User: The target is a bacterial DUF3135 domain-containing protein. What chemical problem does it pose for a 63-residue minibinder?

Target sequence: MQPHTKRQFSPDELSERARRHAMKSRENLQVASRLLELFPQILRSLKKSVSGKGARADREALIHPEYQSKVDQYIQVLGEGLEARIQFETHRMMLQAMQSQNAFHRVLQQKRFSNNPLK

Starting binder: MPVFLTEEQLERLLKFTEKLPRNSKSQRFVKALKKMIRRYRKRGGKGSLEKDLKELTKVAEEW

Backbone model:
């Protein structure tokens, strides 16, 4: 097992990994947004199903397993979306660094061929 | 209908931010989350978080 392995990825591999992470991030954020749309509807329904009114009904709806399960799902989906966004940015930065290194080497090669010391 | 989060759920959100790298884009999300939590706690956990959570998700989408 190699916990801190240096790896060289091809530009194509970095691009494909970045794309997959970006898609996962987008999908997770869309799911998180949809879950948010459900919270008021779930709370409204639960509040009607409990006895009592006002603050007591709000408190009982808040602790209800159905609501808590959706909130927990939102937190998890959002967190996974953020982690995927971090991976996307990491792979994009690695690709940019590789492209800069390649451009630098191309400039050095051009200088070697164009240099003609007359002395 | 107000949307509430428990203190445990707020702490889970904060814990996710501890894993984020420190760059300008992730800091925008972290600052927005901390501002939301600070304001929510200052008002005693009253008032809906619906608008705040939607804004937070939008900040993440724009990242």
């Amino acid at each position: 097992m190699q916990p801190h392995t240096k790896r060289q990825f091809s530009p194509d591999e970095l691009s494909e990994r970045a794309r997959r992470h970006a898609m996962k991030s987008r999908e997770n954020l869309q799911v998180a947004s949809r879950l948010l749309e459900l919270f008021p509807q779930i709370l409204r329904s639960l509040k009607k199903s409990v006895s009592g009114k006002g603050a007591r009904a709000d408190r009982e709806a808040l602790i209800h397993p159905e609501y808590q399960s959706k909130v927990d799902q939102y937190i998890q989906v959002l967190g996974e979306g953020l982690e995927a966004r971090i991976q996307f940015e990491t792979h994009r930065m690695m690709l940019q660094a590789m492209q800069s290194q390649n451009a630098f080497h191309r400039v050095l090669q051009q200088k070697r061929f164009s240099n003609n010391p007359l002395k | 209908m107000p949307v509430f989060l428990t203190e445990e759920q707020l702490e889970r959100l904060l814990k996710f931010t501890e894993k984020l790298p420190r760059n300008s884009k992730s800091q925008r999300f972290v600052k927005a989350l901390k501002k939301m939590i600070r304001r929510y706690r200052k008002r005693g956990g009253k008032g809906s978080l619906e608008k705040d959570l939607k804004e937070l998700t939008k900040v993440a989408e724009e990242w």

Model: Its helices present greasy side chains interspersed with charged and polar ones, so a binder must cover the former without stranding the latter away from water. Every structure and binding outcome here comes from computation, not measurement.

User: Binder R12 forms a salt bridge with target D72, and binder E61 rests on target L29. Which way does binding move with R to N at position 12 and E to I at position 61?

Model: Downward, in the prediction. I61 still meets target L29, but N12 only grazes target I75. The lost salt bridge may be responsible, though the substitutions are not separated. The start remains the reference, the best design so far.

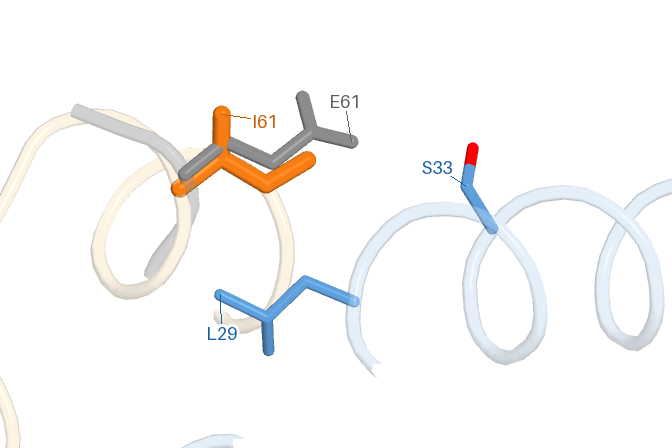
E to I at position 61 near target L29 and S33, with the old side chain gray, the new orange and the target blue. These views use one predicted model apiece and draw its polar contacts as dashes; the text counts only contacts that most of the models share.

User: L5, in the binder's first helix, brushes target V71. Is L to M at position 5 a downgrade?

Model: No, a predicted lateral move, and it is not kept. M5 reaches target V71, Y74 and I75, but two hydrogen bonds disappear elsewhere, perhaps offsetting that.

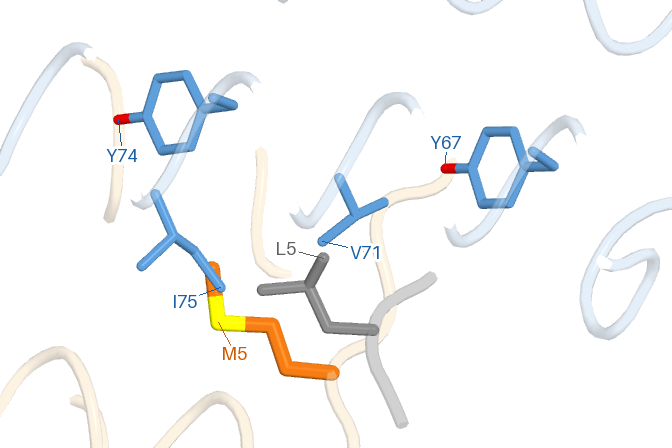
L to M at position 5, with target V71, Y74 and I75.

User: F29, in the binder's second helix, lies against target L82. Does F to L at position 29 gain or lose affinity?

Model: It is predicted to lose affinity. The mutant has no reliable placement, so contacts cannot explain why. The larger ring may support the interface or the binder's fold.

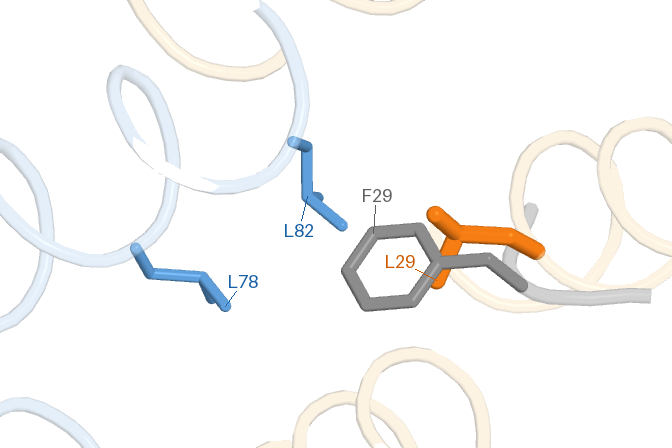
F to L at position 29, with target L78 and L82.

User: T57, in the binder's third helix, touches target S33 and hydrogen-bonds to target Y74. After T to H at position 57, does binding go down?

Model: No, predicted binding goes up, making this the reference. H57 keeps both contacts and adds target A32. Its ring probably covers more surface while still offering a polar partner to the tyrosine.

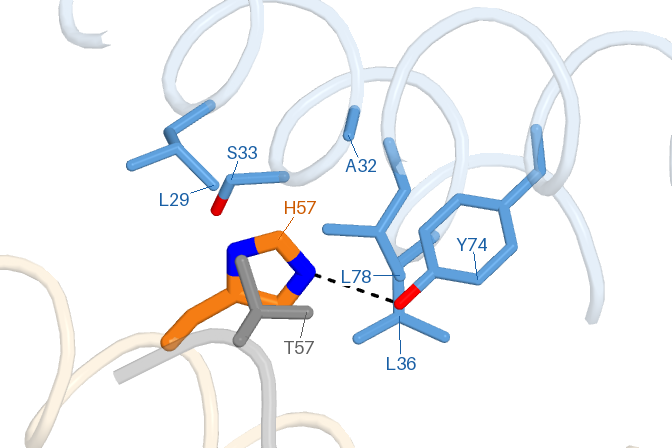
T to H at position 57, with target A32, S33 and Y74.

User: Binder K46 has no lasting contact, while the terminal W63 lies against target L29, L82 and R85. Where does binding go with K to A at position 46 and W to V at position 63?

Model: Downward, as modelled. A46 stays clear of the target, and V63 has only a hydrogen bond to target R85 involving backbone. Losing the ring could matter, but either substitution may be responsible.

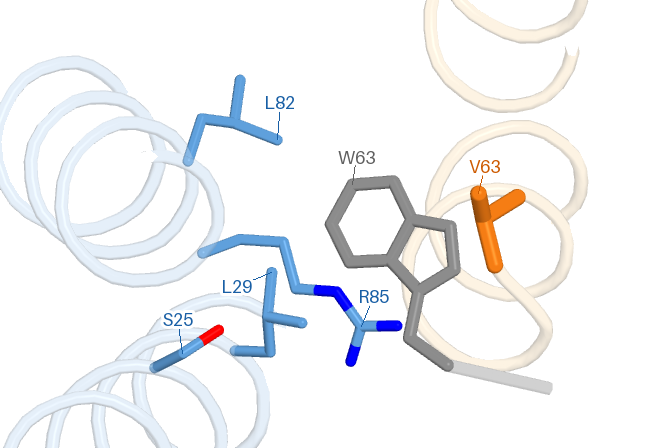
W to V at position 63, with target L29, L82 and R85.

User: Binder Q9 hydrogen-bonds to target Q68 and D72, F16 meets target G79 and E83, and K19 and P21 touch target I86. Is it a downgrade to combine Q to E at position 9, F to A at 16, K to N at 19 and P to E at 21?

Model: Yes, a large predicted downgrade, with no trustworthy bound structure. An acid beside target D72 and less nonpolar bulk are both plausible causes, but neither is isolated.

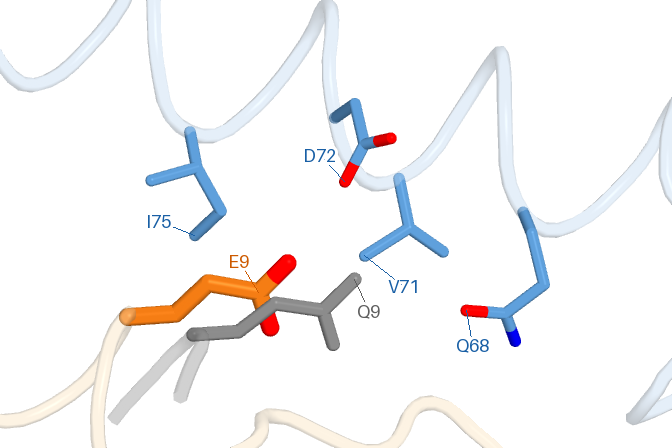
Q to E at position 9, with target Q68 and D72.

User: Binder Q9 also touches target I75, whereas binder K31 has no stable contact. Do Q to I at position 9 and K to R at position 31 gain or lose affinity?

Model: They lose much predicted affinity. R31 stays off the target. I9 meets target V71 and I75, but its side chain cannot hydrogen-bond, which may leave the polar neighbors unsatisfied.

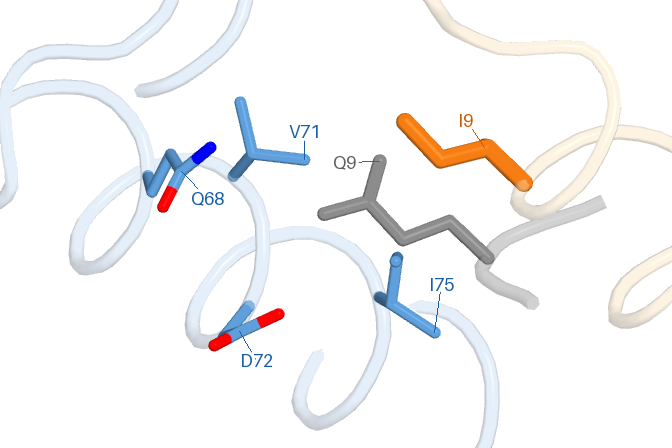
Q to I at position 9, with target Q68, V71, D72 and I75.

User: Binder M1 touches target P40, L43 and R44, V3 touches target F39, and F16 and W63 sit as before. Does binding fall with M to L at position 1, V to W at 3, F to T at 16 and W to Q at 63?

Model: Yes, predicted binding falls steeply. L1 meets target L43 and D58, W3 skims target L62, T16 retains only target G79, and Q63 disengages. Packing thins in several places, so no single substitution takes the blame.

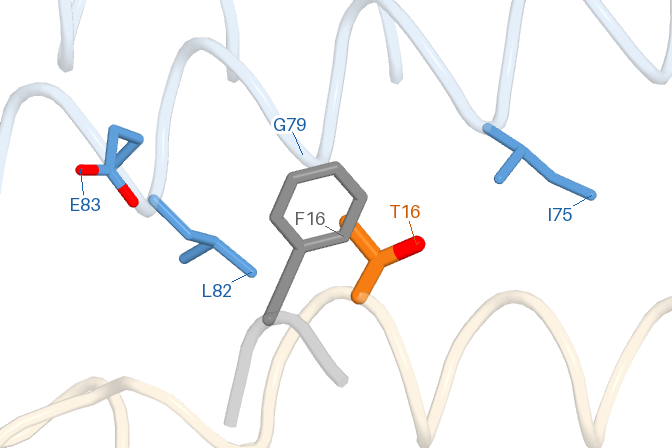
F to T at position 16, with target G79 and E83.

User: Which direction does binding take with just W to H at position 63, the residue against target L29, L82 and R85?

Model: Downward, by the computation. H63 merely brushes target R85, and binder K25 now sits near that same positive charge. Either change could contribute.

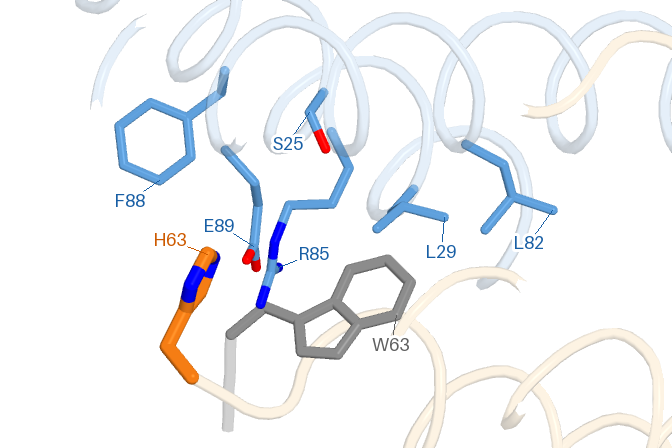
W to H at position 63, with target L29, L82 and R85.

User: Binder L5 grazes target V71 and I75, and F16 meets target G79 and E83. Are L to Q at position 5 and F to L at position 16 a downgrade?

Model: No, a predicted upgrade, and the new reference. Q5 brushes target D72, and L16 meets target L82 and E83. The binder shifts: its first few residues lose contacts, while its T6 hydrogen-bonds to target D72, L10 reaches target I75 and F29 reaches target L78. This seating may suit the greasy surface better, though credit belongs to the pair.

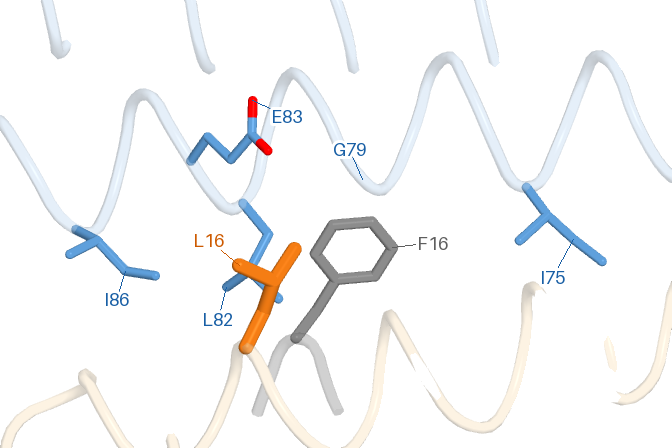
F to L at position 16, with target G79, L82 and E83.

User: Binder F4 lightly touches target D72, as T17 does target L82. Is affinity gained or lost with F to A at position 4 and T to V at position 17?

Model: Lost, in the prediction. A4 has no steady contact. V17 settles against target L82, but binder F29 and L56 leave target L78, possibly a poor exchange.

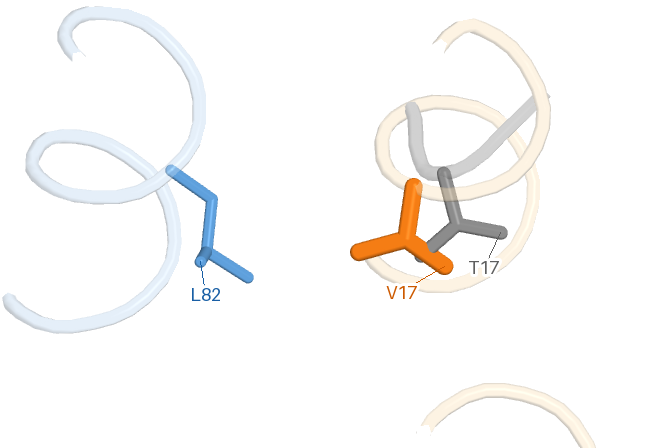
T to V at position 17, with target L82.

User: Binder W63 now touches target L29, L78, L82 and R85. Does binding drop after W to V at position 63 alone?

Model: No, predicted binding stays level, and the reference stands. V63 only grazes target R85, so contacts do not explain this. The tryptophan seems dispensable in this seating.

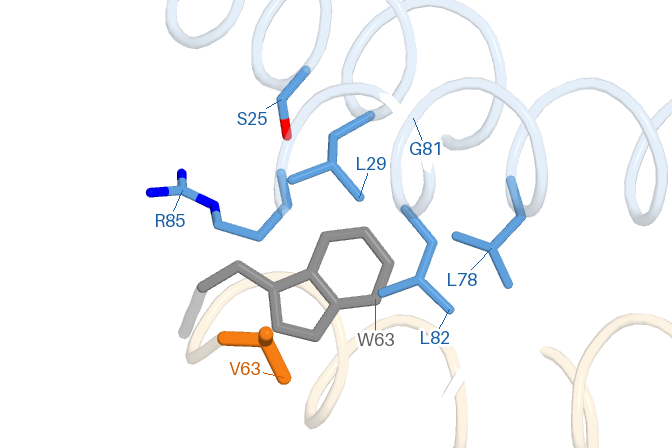
W to V at position 63, with target L29, L78, L82 and R85.

User: L13, in the binder's first helix, sits against target L78 and L82. Which way does L to W at position 13 move binding?

Model: Sharply downward, as computed, with no dependable placement. Tryptophan may be too bulky to sit between the helices here.

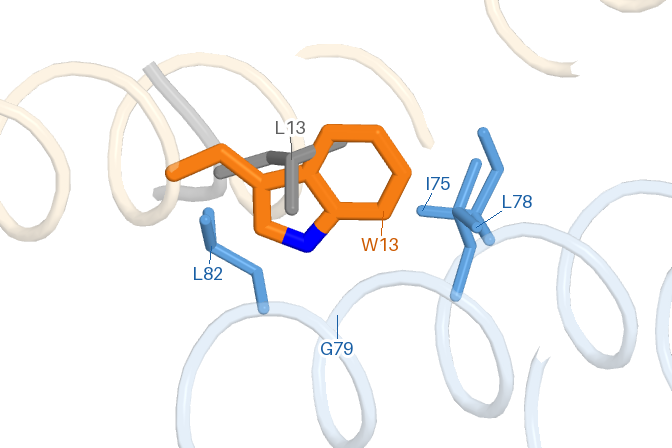
L to W at position 13, with target L78 and L82.

User: Binder T6 hydrogen-bonds to target Q68 and D72, R22 and N23 have no steady contacts, and E61 brushes target L29. Is it a downgrade to combine T to E at position 6, R to K at 22, N to Y at 23 and E to W at 61?

Model: No, a predicted upgrade that becomes the reference. E6 only skims target Q68 and V71, and K22 and Y23 stay clear. W61 spreads across target R26, L29, Q30 and S33. That broad ring is the likeliest contributor, though it is not isolated.

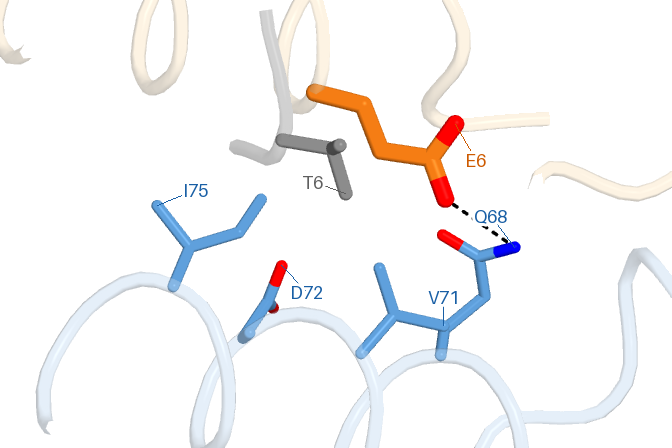
T to E at position 6, with target Q68, V71 and D72.

User: In this reference, binder L13 touches target L82. Does L to W at position 13 gain or lose affinity here?

Model: It loses a great deal of predicted affinity, and the placement is again uncertain. Crowding remains a plausible reason.

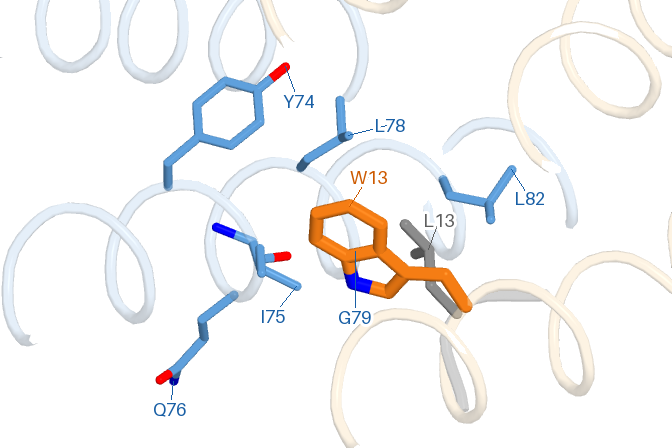
L to W at position 13, laid onto the earlier design's pose, with target L78 and L82.

User: Binder L13 meets target L82, and W61 covers target R26, L29, Q30 and S33. Does binding go down with L to W at position 13 plus W to E at position 61?

Model: Yes, far down in the prediction. W13 contacts target I75, L78, G79 and L82, but binder L10 and L20 lose their packing, and E61 just grazes target L29. A large residue can apparently gain contacts at its neighbors' expense.

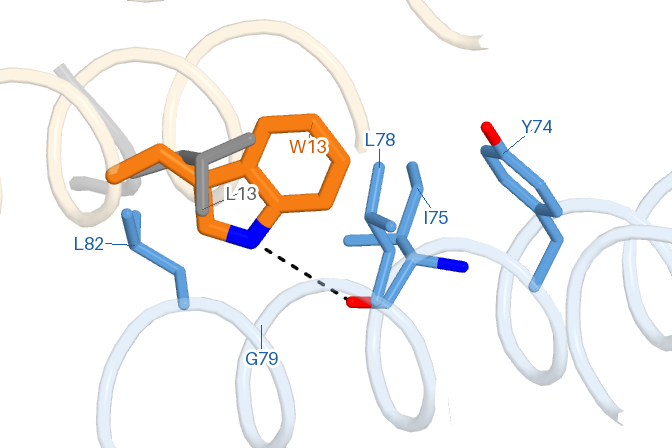
L to W at position 13, with target I75, L78, G79 and L82.

User: Binder Q9 now rests against target D72 and I75. Where does binding go with Q to I at position 9 alone?

Model: Steeply downward, as modelled. I9 meets target V71, the binder shifts, and its L10, L13 and L16 lose greasy contacts. Two new salt bridges do not compensate. Glutamine probably helps seat this helix.

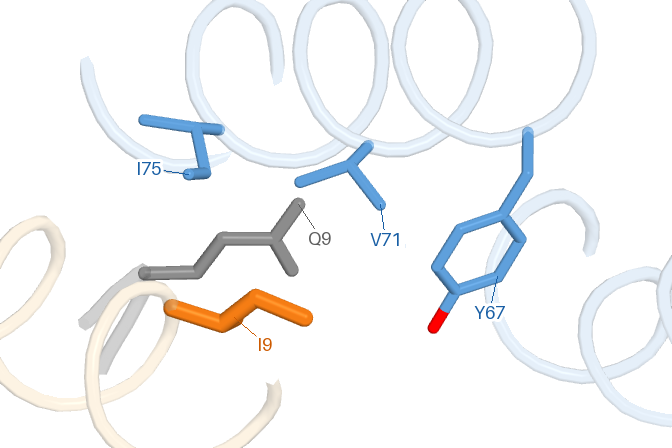
Q to I at position 9, the old binder laid onto the new pose, with target V71 and I75.

User: Which design is best overall, and what does this target want?

Model: The best carries Q5, E6, L16, K22, Y23, H57 and W61, and is predicted to bind far better than the start, with a confidently modelled interface.

Final binder: MPVFQEEEQLERLLKLTEKLPKYSKSQRFVKALKKMIRRYRKRGGKGSLEKDLKELHKVAWEW

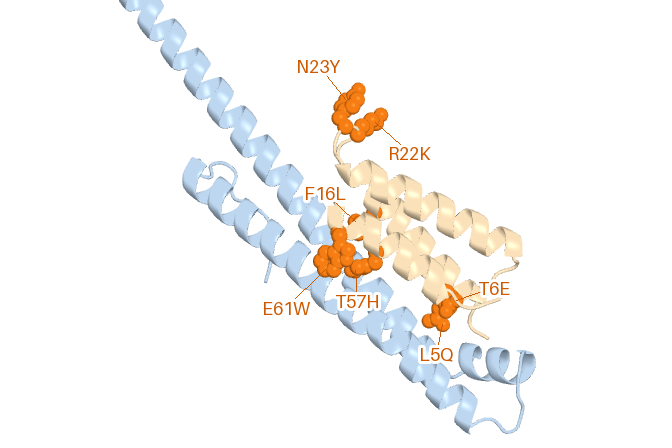
The final complex, target pale blue and binder pale orange, with side chains that differ from the start as orange spheres.

The predictions favor leucines at binder positions 10, 13, 16 and 20 along target I75, L82 and I86, with phenylalanine at 29 against target L78. Binder position 9 suits neutral, polar glutamine beside target D72. On the third helix, they favor histidine at 57, which both packs and hydrogen-bonds to target Y74, and probably tryptophan at 61 over target L29. Binder W63 makes many contacts, yet valine can match it in at least one design.

They disfavor tryptophan at binder position 13, isoleucine at 9, leucine at 29 and histidine at 63, and they discourage extra local contacts that unseat neighboring residues.